# Tuning a minibinder against HslJ

The target was the heat shock protein HslJ from Photobacterium, and the starting design was a 64-residue minibinder.

Target sequence: MKKHLLTAMGTALLLSACAGTGGNTTADTSADLTQYEWELSKIDNQAVTIPSRGAVPTLGFENNTMAHGHSGCNRYFGSAELKDGQFRIEKMGMTMMACPDDAMKLERVMSDTLSQWSKAEVKGNTLTLSNNQHTLTFTATQPM

Starting design: DEEIEKILNQMDKEPLEQLLKQFKNYAILDAEKVEEGDFIYFVVILEDENGEIEVVVPKEKKEQ

The binder sat on a site made mostly of β-strands. Its second helix lay across the target's Met66, His68 and Phe77, while its third strand formed backbone hydrogen bonds with the target's Met94 and Met96. A salt bridge joined binder Asp12 to target Lys91.

Every structure and effect on binding described here was computed, not measured. Each candidate was compared with the best design up to that point, called the parent sequence. Mutated positions always belong to the binder.

## 1. Asp12→Tyr + Phe23→Tyr

Asp12, in a loop, paired with target Lys91, and Phe23, in the second helix, rested on target Phe77 and Thr95. The candidate was predicted to be strongly deleterious, and no reliable binding arrangement emerged. Losing the charge pair may have hurt, as may bringing a hydroxyl into a largely nonpolar contact.

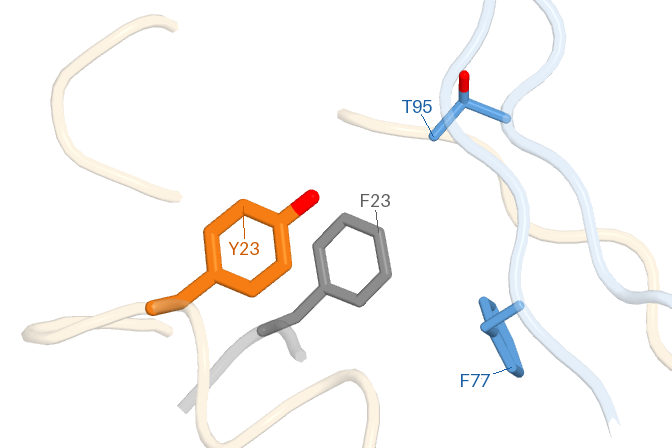
Phe23→Tyr, overlaid on the parent's pose near target Phe77 and Thr95, with the old side chain gray, the new one orange and target residues blue. Only one of the repeated predictions is pictured each time, with dashes for its possible hydrogen bonds; some don't hold up in repeat predictions, and the text doesn't count them.

## 2. Glu54→Phe + Val55→Arg

In the third strand, Glu54 lay against target Met96 and hydrogen-bonded to its backbone, while Val55 touched target Phe77 and Thr95. The prediction was strongly deleterious, with the binder's placement left uncertain. A long, charged arginine plausibly suited valine's snug position poorly, though the phenylalanine could also have contributed.

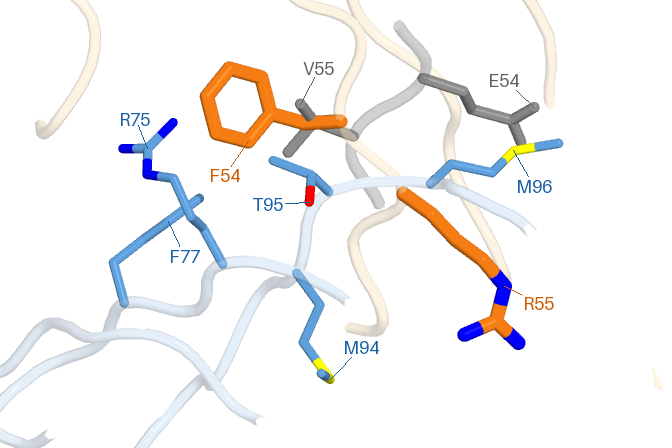
Glu54→Phe + Val55→Arg with target Arg75, Phe77, Met94, Thr95 and Met96.

## 3. Glu14→Lys + Val55→Leu

Helix residue Glu14 only grazed target Met66 and Ser79, whereas Val55 sat against target Phe77 and Thr95. This pair was predicted to be highly deleterious and gave no dependable pose. Leucine is nonpolar but lacks valine's strand-favoring β-branch, so shape may have mattered, although the charge reversal could not be excluded.

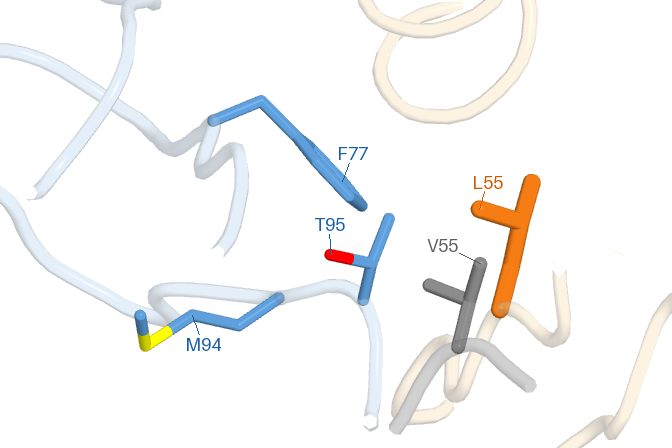
Val55→Leu beside target Phe77, Met94 and Thr95.

## 4. Leu19→Gly + Phe23→Leu

Both helix residues contacted target Phe77, and Phe23 also reached target Thr95. Shrinking them was predicted to be strongly deleterious. The binder could not be placed with confidence, perhaps because less nonpolar surface was available to cover Phe77. Glycine also tends to destabilize helices.

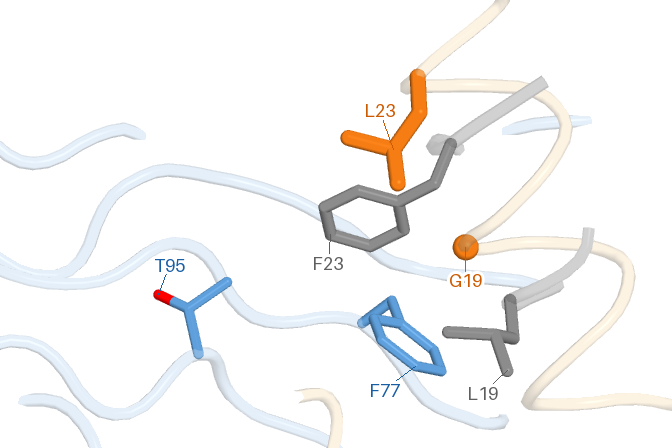
Leu19→Gly + Phe23→Leu, overlaid on the parent's pose near target Phe77 and Thr95.

## 5. Gln18→Arg + Leu19→Met

Gln18 lay on target Met66 and Phe77, with its helix neighbor Leu19 also on Phe77. A strongly deleterious effect was predicted, and the complex was poorly defined. Arginine may have brought charge onto a greasy surface, while flexible methionine may have fitted less firmly than leucine.

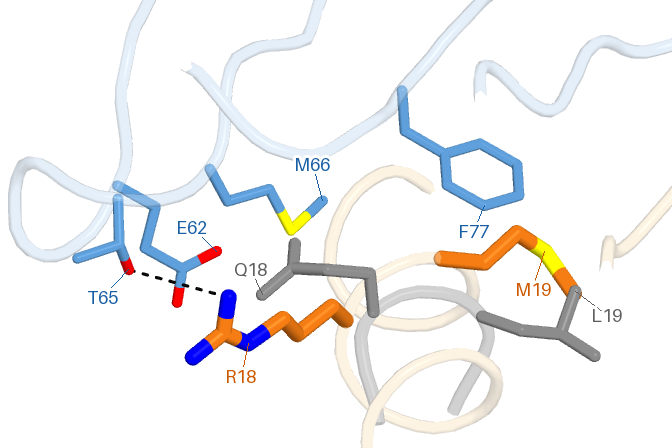
Gln18→Arg + Leu19→Met with target Glu62, Thr65, Met66 and Phe77.

## 6. Glu14→His + Glu54→Met

Glu14 brushed target Met66 and Ser79, and Glu54 paired with target Met96 through the backbone. The combination was predicted to be highly deleterious, yielding no trustworthy pose. The contacts offered little explanation, since methionine can make the same backbone bonds.

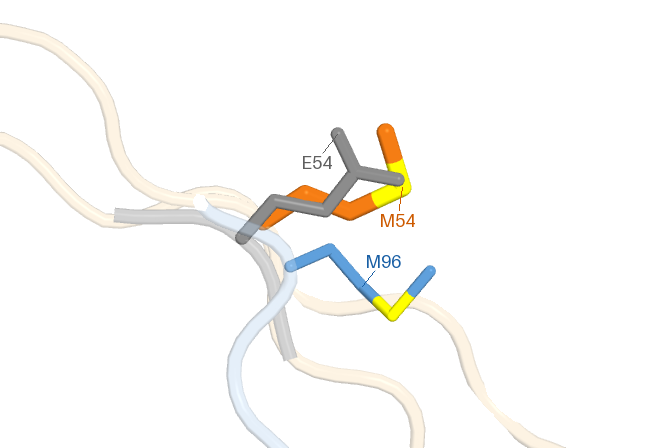
Glu54→Met next to target Met96.

## 7. Glu14→Tyr + Phe23→Trp

Glu14 made only glancing contact with target Met66 and Ser79, while Phe23 leaned on target Phe77 and Thr95. These mutations were predicted to be deleterious, and the binder's position was unresolved. Tryptophan may have been too bulky for the space, but its effect could not be separated from the tyrosine's.

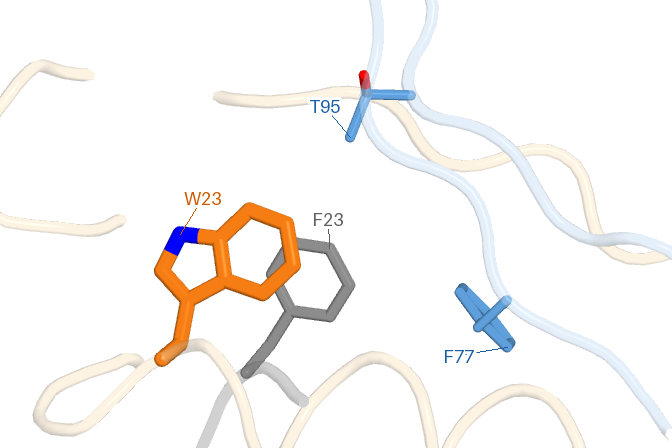
Phe23→Trp, overlaid on the parent's pose near target Phe77 and Thr95.

## 8. Asp12→Glu + Val56→Leu

Asp12 supplied the salt bridge to target Lys91. Val56 hydrogen-bonded to the backbone of target Met94 and touched Met96. Although conservative, the changes were predicted to be strongly deleterious, with no credible pose. Each added one carbon, which might have disturbed the reach of the salt bridge or the fit of the strand.

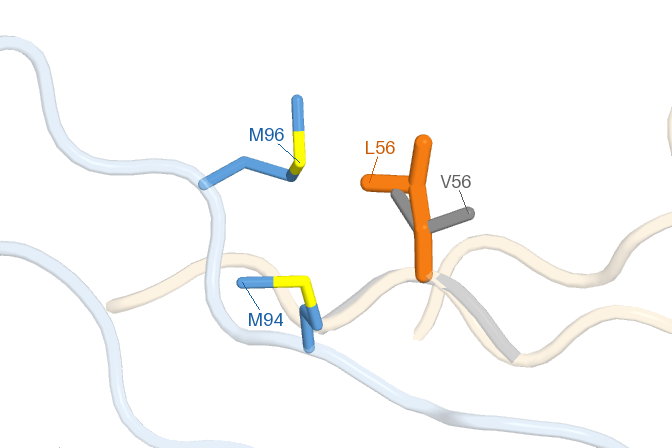
Val56→Leu, overlaid on the parent's pose near target Met94 and Met96.

## 9. Glu32→Gln + Asp38→Gly

Neither Glu32, in the first strand, nor Asp38, in a loop, touched the target consistently. The candidate was predicted to be deleterious and lacked a reliable pose. Contacts could not explain this. If even distant mutations could unsettle the starting pose, it may have been fragile, which argued for caution in interpreting the earlier losses.

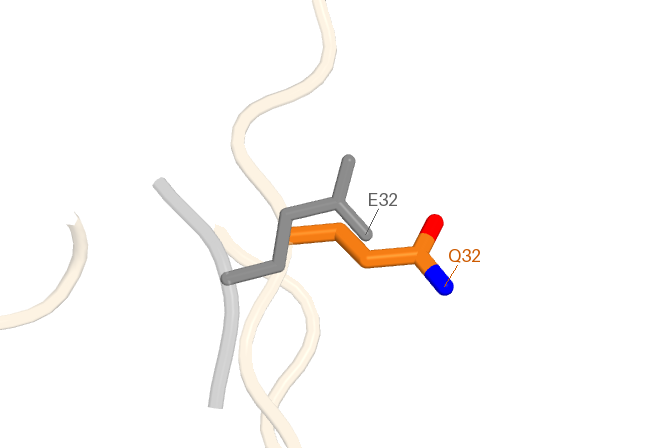
Glu32→Gln, with no target residue near enough to be drawn.

## 10. Glu14→His + Lys21→His

Both helix residues were peripheral, Glu14 skimming target Met66 and Ser79, and Lys21 skimming target Glu62 and Asn63. The predicted effect was strongly deleterious, and no clear arrangement was found. Such faint contacts explained little, though histidine's weaker preference for helices might have played a part.

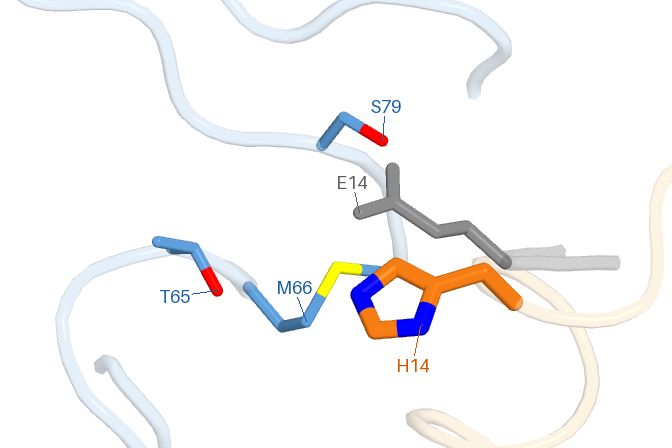
Glu14→His, overlaid on the parent's pose near target Thr65, Met66 and Ser79.

## 11. Gln18→Leu + Gln22→Leu

Gln18 rested on target Met66 and Phe77. One helical turn along, Gln22 touched target His68 and Phe77 and hydrogen-bonded to Glu62. The two leucines were predicted to be strongly beneficial, and this candidate became the parent sequence.

Leu18 contacted target Glu62, Met66, His68 and Phe77. Leu22 gave up the bond to Glu62, kept His68 and Phe77, and made a backbone hydrogen bond to target Arg75. Elsewhere, binder Glu14 gained a hydrogen bond to target Thr65, Pro15 met target Met66, and Ile53 met target Met97. Covering this nonpolar patch with helix-favoring leucines probably outweighed the lost polar bond, though neither was tested alone.

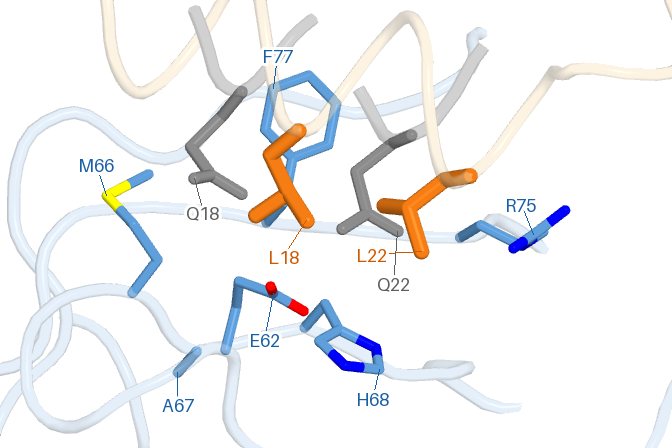
Gln18→Leu + Gln22→Leu with target Glu62, Met66, His68, Arg75 and Phe77.

## 12. Glu14→Lys + Leu22→Lys

Glu14 now hydrogen-bonded to target Thr65 and touched Met66, while Leu22 covered target His68 and Phe77 and bonded to Arg75. The lysines were predicted to be strongly deleterious, and a well-defined pose was lost. Lys22 would have put positive charge on the aromatic patch near Arg75, a likely mismatch, and Lys14 may have cost the Thr65 bond.

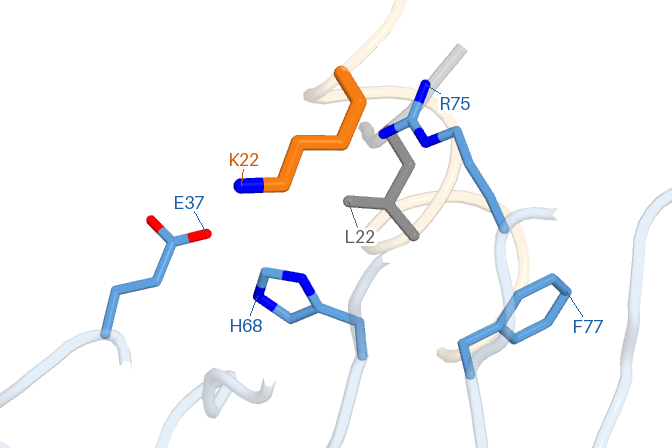
Leu22→Lys, overlaid on the parent's pose near target Glu37, His68, Arg75 and Phe77.

## 13. Val56→Met + Glu60→His

In the third strand, Val56 bonded to the backbone of target Met94 and touched Met96, while Glu60 scarcely reached target Lys91. This candidate was predicted to be deleterious.

Met56 kept both interactions, and His60 settled against Lys91. However, the helix lost the Glu14 bond to target Thr65, the Pro15 contact with target Met66 and the Leu18 contact with target His68. Changes on the strand may therefore have shifted the helix.

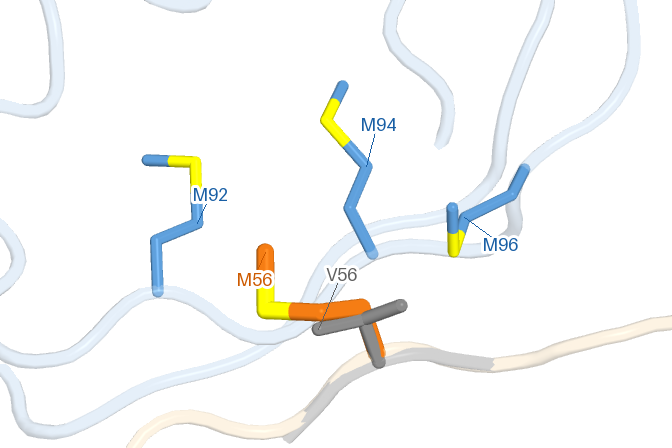
Val56→Met beside target Met92, Met94 and Met96.

## 14. Pro15→Met + Glu54→Leu

Pro15, early in the second helix, touched target Met66. Glu54 lay against target Met96 and bonded to its backbone. The pair was predicted to be beneficial and was carried forward as the new parent sequence.

Met15 reached target Phe77 and Gly78, while Leu54 kept the backbone bond but no longer packed against Met96. Binder Glu14, Leu18 and Ile53 lost their links to target Thr65, His68 and Met97, respectively, and binder Glu60 came near the like-charged target Glu90. Methionine may have offset these costs by filling the space over Gly78, which has no side chain, but the gain belonged to the pair.

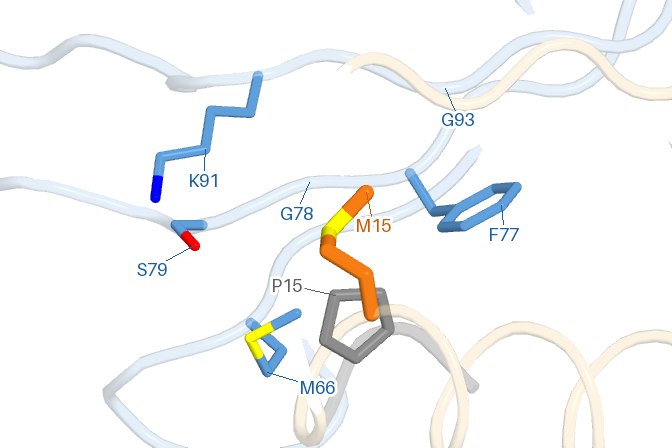
Pro15→Met with target Met66, Phe77, Gly78, Ser79, Lys91 and Gly93.

## 15. Glu14→Lys + Lys24→Pro

Glu14 rested on target Met66, and Lys24, in the loop after the helix, had no lasting target contact. The prediction for this pair was deleterious. Lys14 still touched Met66 and Pro24 stayed clear of the target, so contacts did not account for the result. Proline may have strained the loop, or lysine may have been less favorable near the helix's amino end.

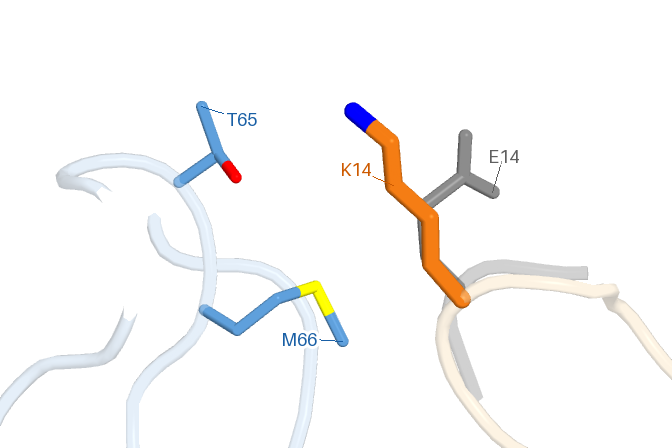
Glu14→Lys near target Thr65 and Met66, with the parent overlaid on the new pose.

## 16. Leu19→Ile + Leu22→Thr

Both leucines lay on target Phe77, and Leu22 also touched target His68 and bonded to Arg75. Replacing them was predicted to be strongly deleterious.

Ile19 kept Phe77, while Thr22 touched Arg75 and Phe77 without the His68 contact or the hydrogen bond. Binder Glu14, Met15 and Leu18 picked up target Thr65, Met66 and His68, respectively. Meanwhile, the Asp12 salt bridge vanished, Met15 left target Gly78 and Val55 left target Phe77. Two β-branched residues, both less suited to a helix than leucine, may have reseated the binder.

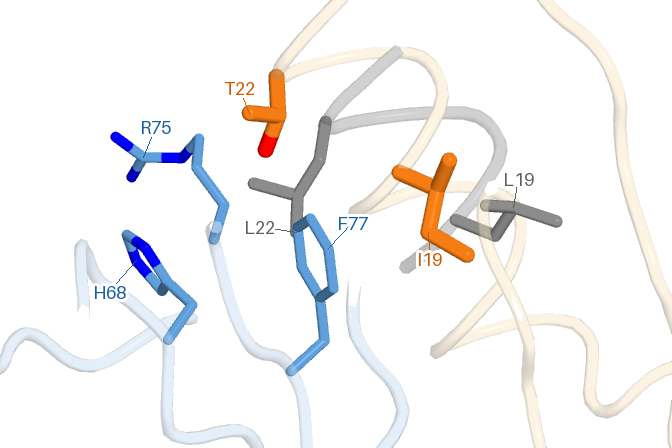
Leu19→Ile + Leu22→Thr with target His68, Arg75 and Phe77.

## 17. Asp12→Phe + Lys21→Asn

Asp12 formed a salt bridge with target Lys91, and Lys21 by now formed another with target Glu62. The candidate was predicted to be highly deleterious, with no dependable placement. Neither replacement carried a charge, so the binder probably lost an anchor on each side of its nonpolar contact.

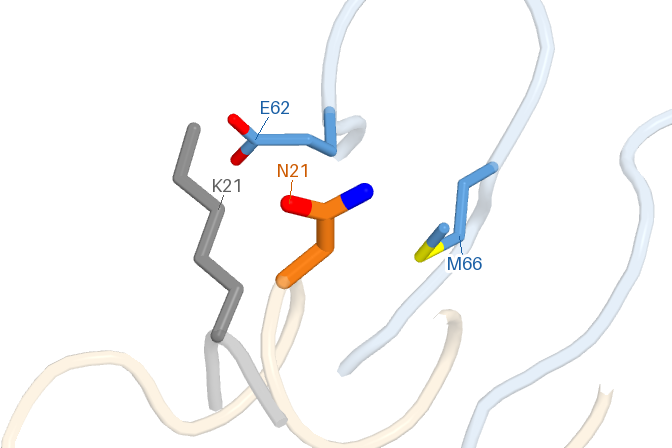
Lys21→Asn beside target Glu62 and Met66.

## The final design

Candidate 14 was the best overall, carrying Pro15→Met + Gln18→Leu + Gln22→Leu + Glu54→Leu. Its interface was modelled with confidence, and it was predicted to be a large improvement on the starting design.

Final sequence: DEEIEKILNQMDKEMLELLLKLFKNYAILDAEKVEEGDFIYFVVILEDENGEILVVVPKEKKEQ

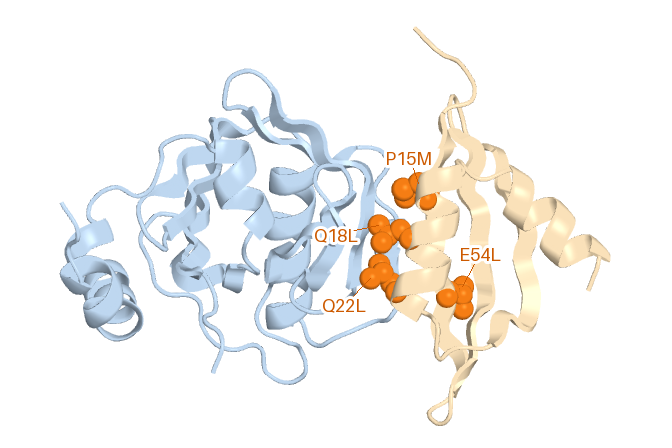
The final complex, with the target pale blue, the binder pale orange and the side chains that differ from the start as orange spheres.

## What HslJ wanted from a binder

The predictions favored nonpolar cover centered on target Phe77. Binder Met15, Leu18, Leu19 and Leu22 supplied it from the helix, extending onto target Met66, His68 and Gly78. Val55 and Val57 joined from the strand, and Phe23 lay alongside on target Arg75 and Thr95.

They also favored backbone pairing from binder positions 54 and 56 to target Met96 and Met94, with valines retained at 55 and 56 and Pro58 against target Lys91 and Met92. At the rim, the preferred design kept Asp12 opposite target Lys91 and Lys21 opposite target Glu62.

Because mutations came in pairs, the warnings for individual positions remained inferences. The predictions disfavored candidates that put charge at 18, 22 or 55, shortened or β-branched the helix leucines, replaced Phe23 or Glu14, lengthened the strand valines, or removed the flanking salt bridges.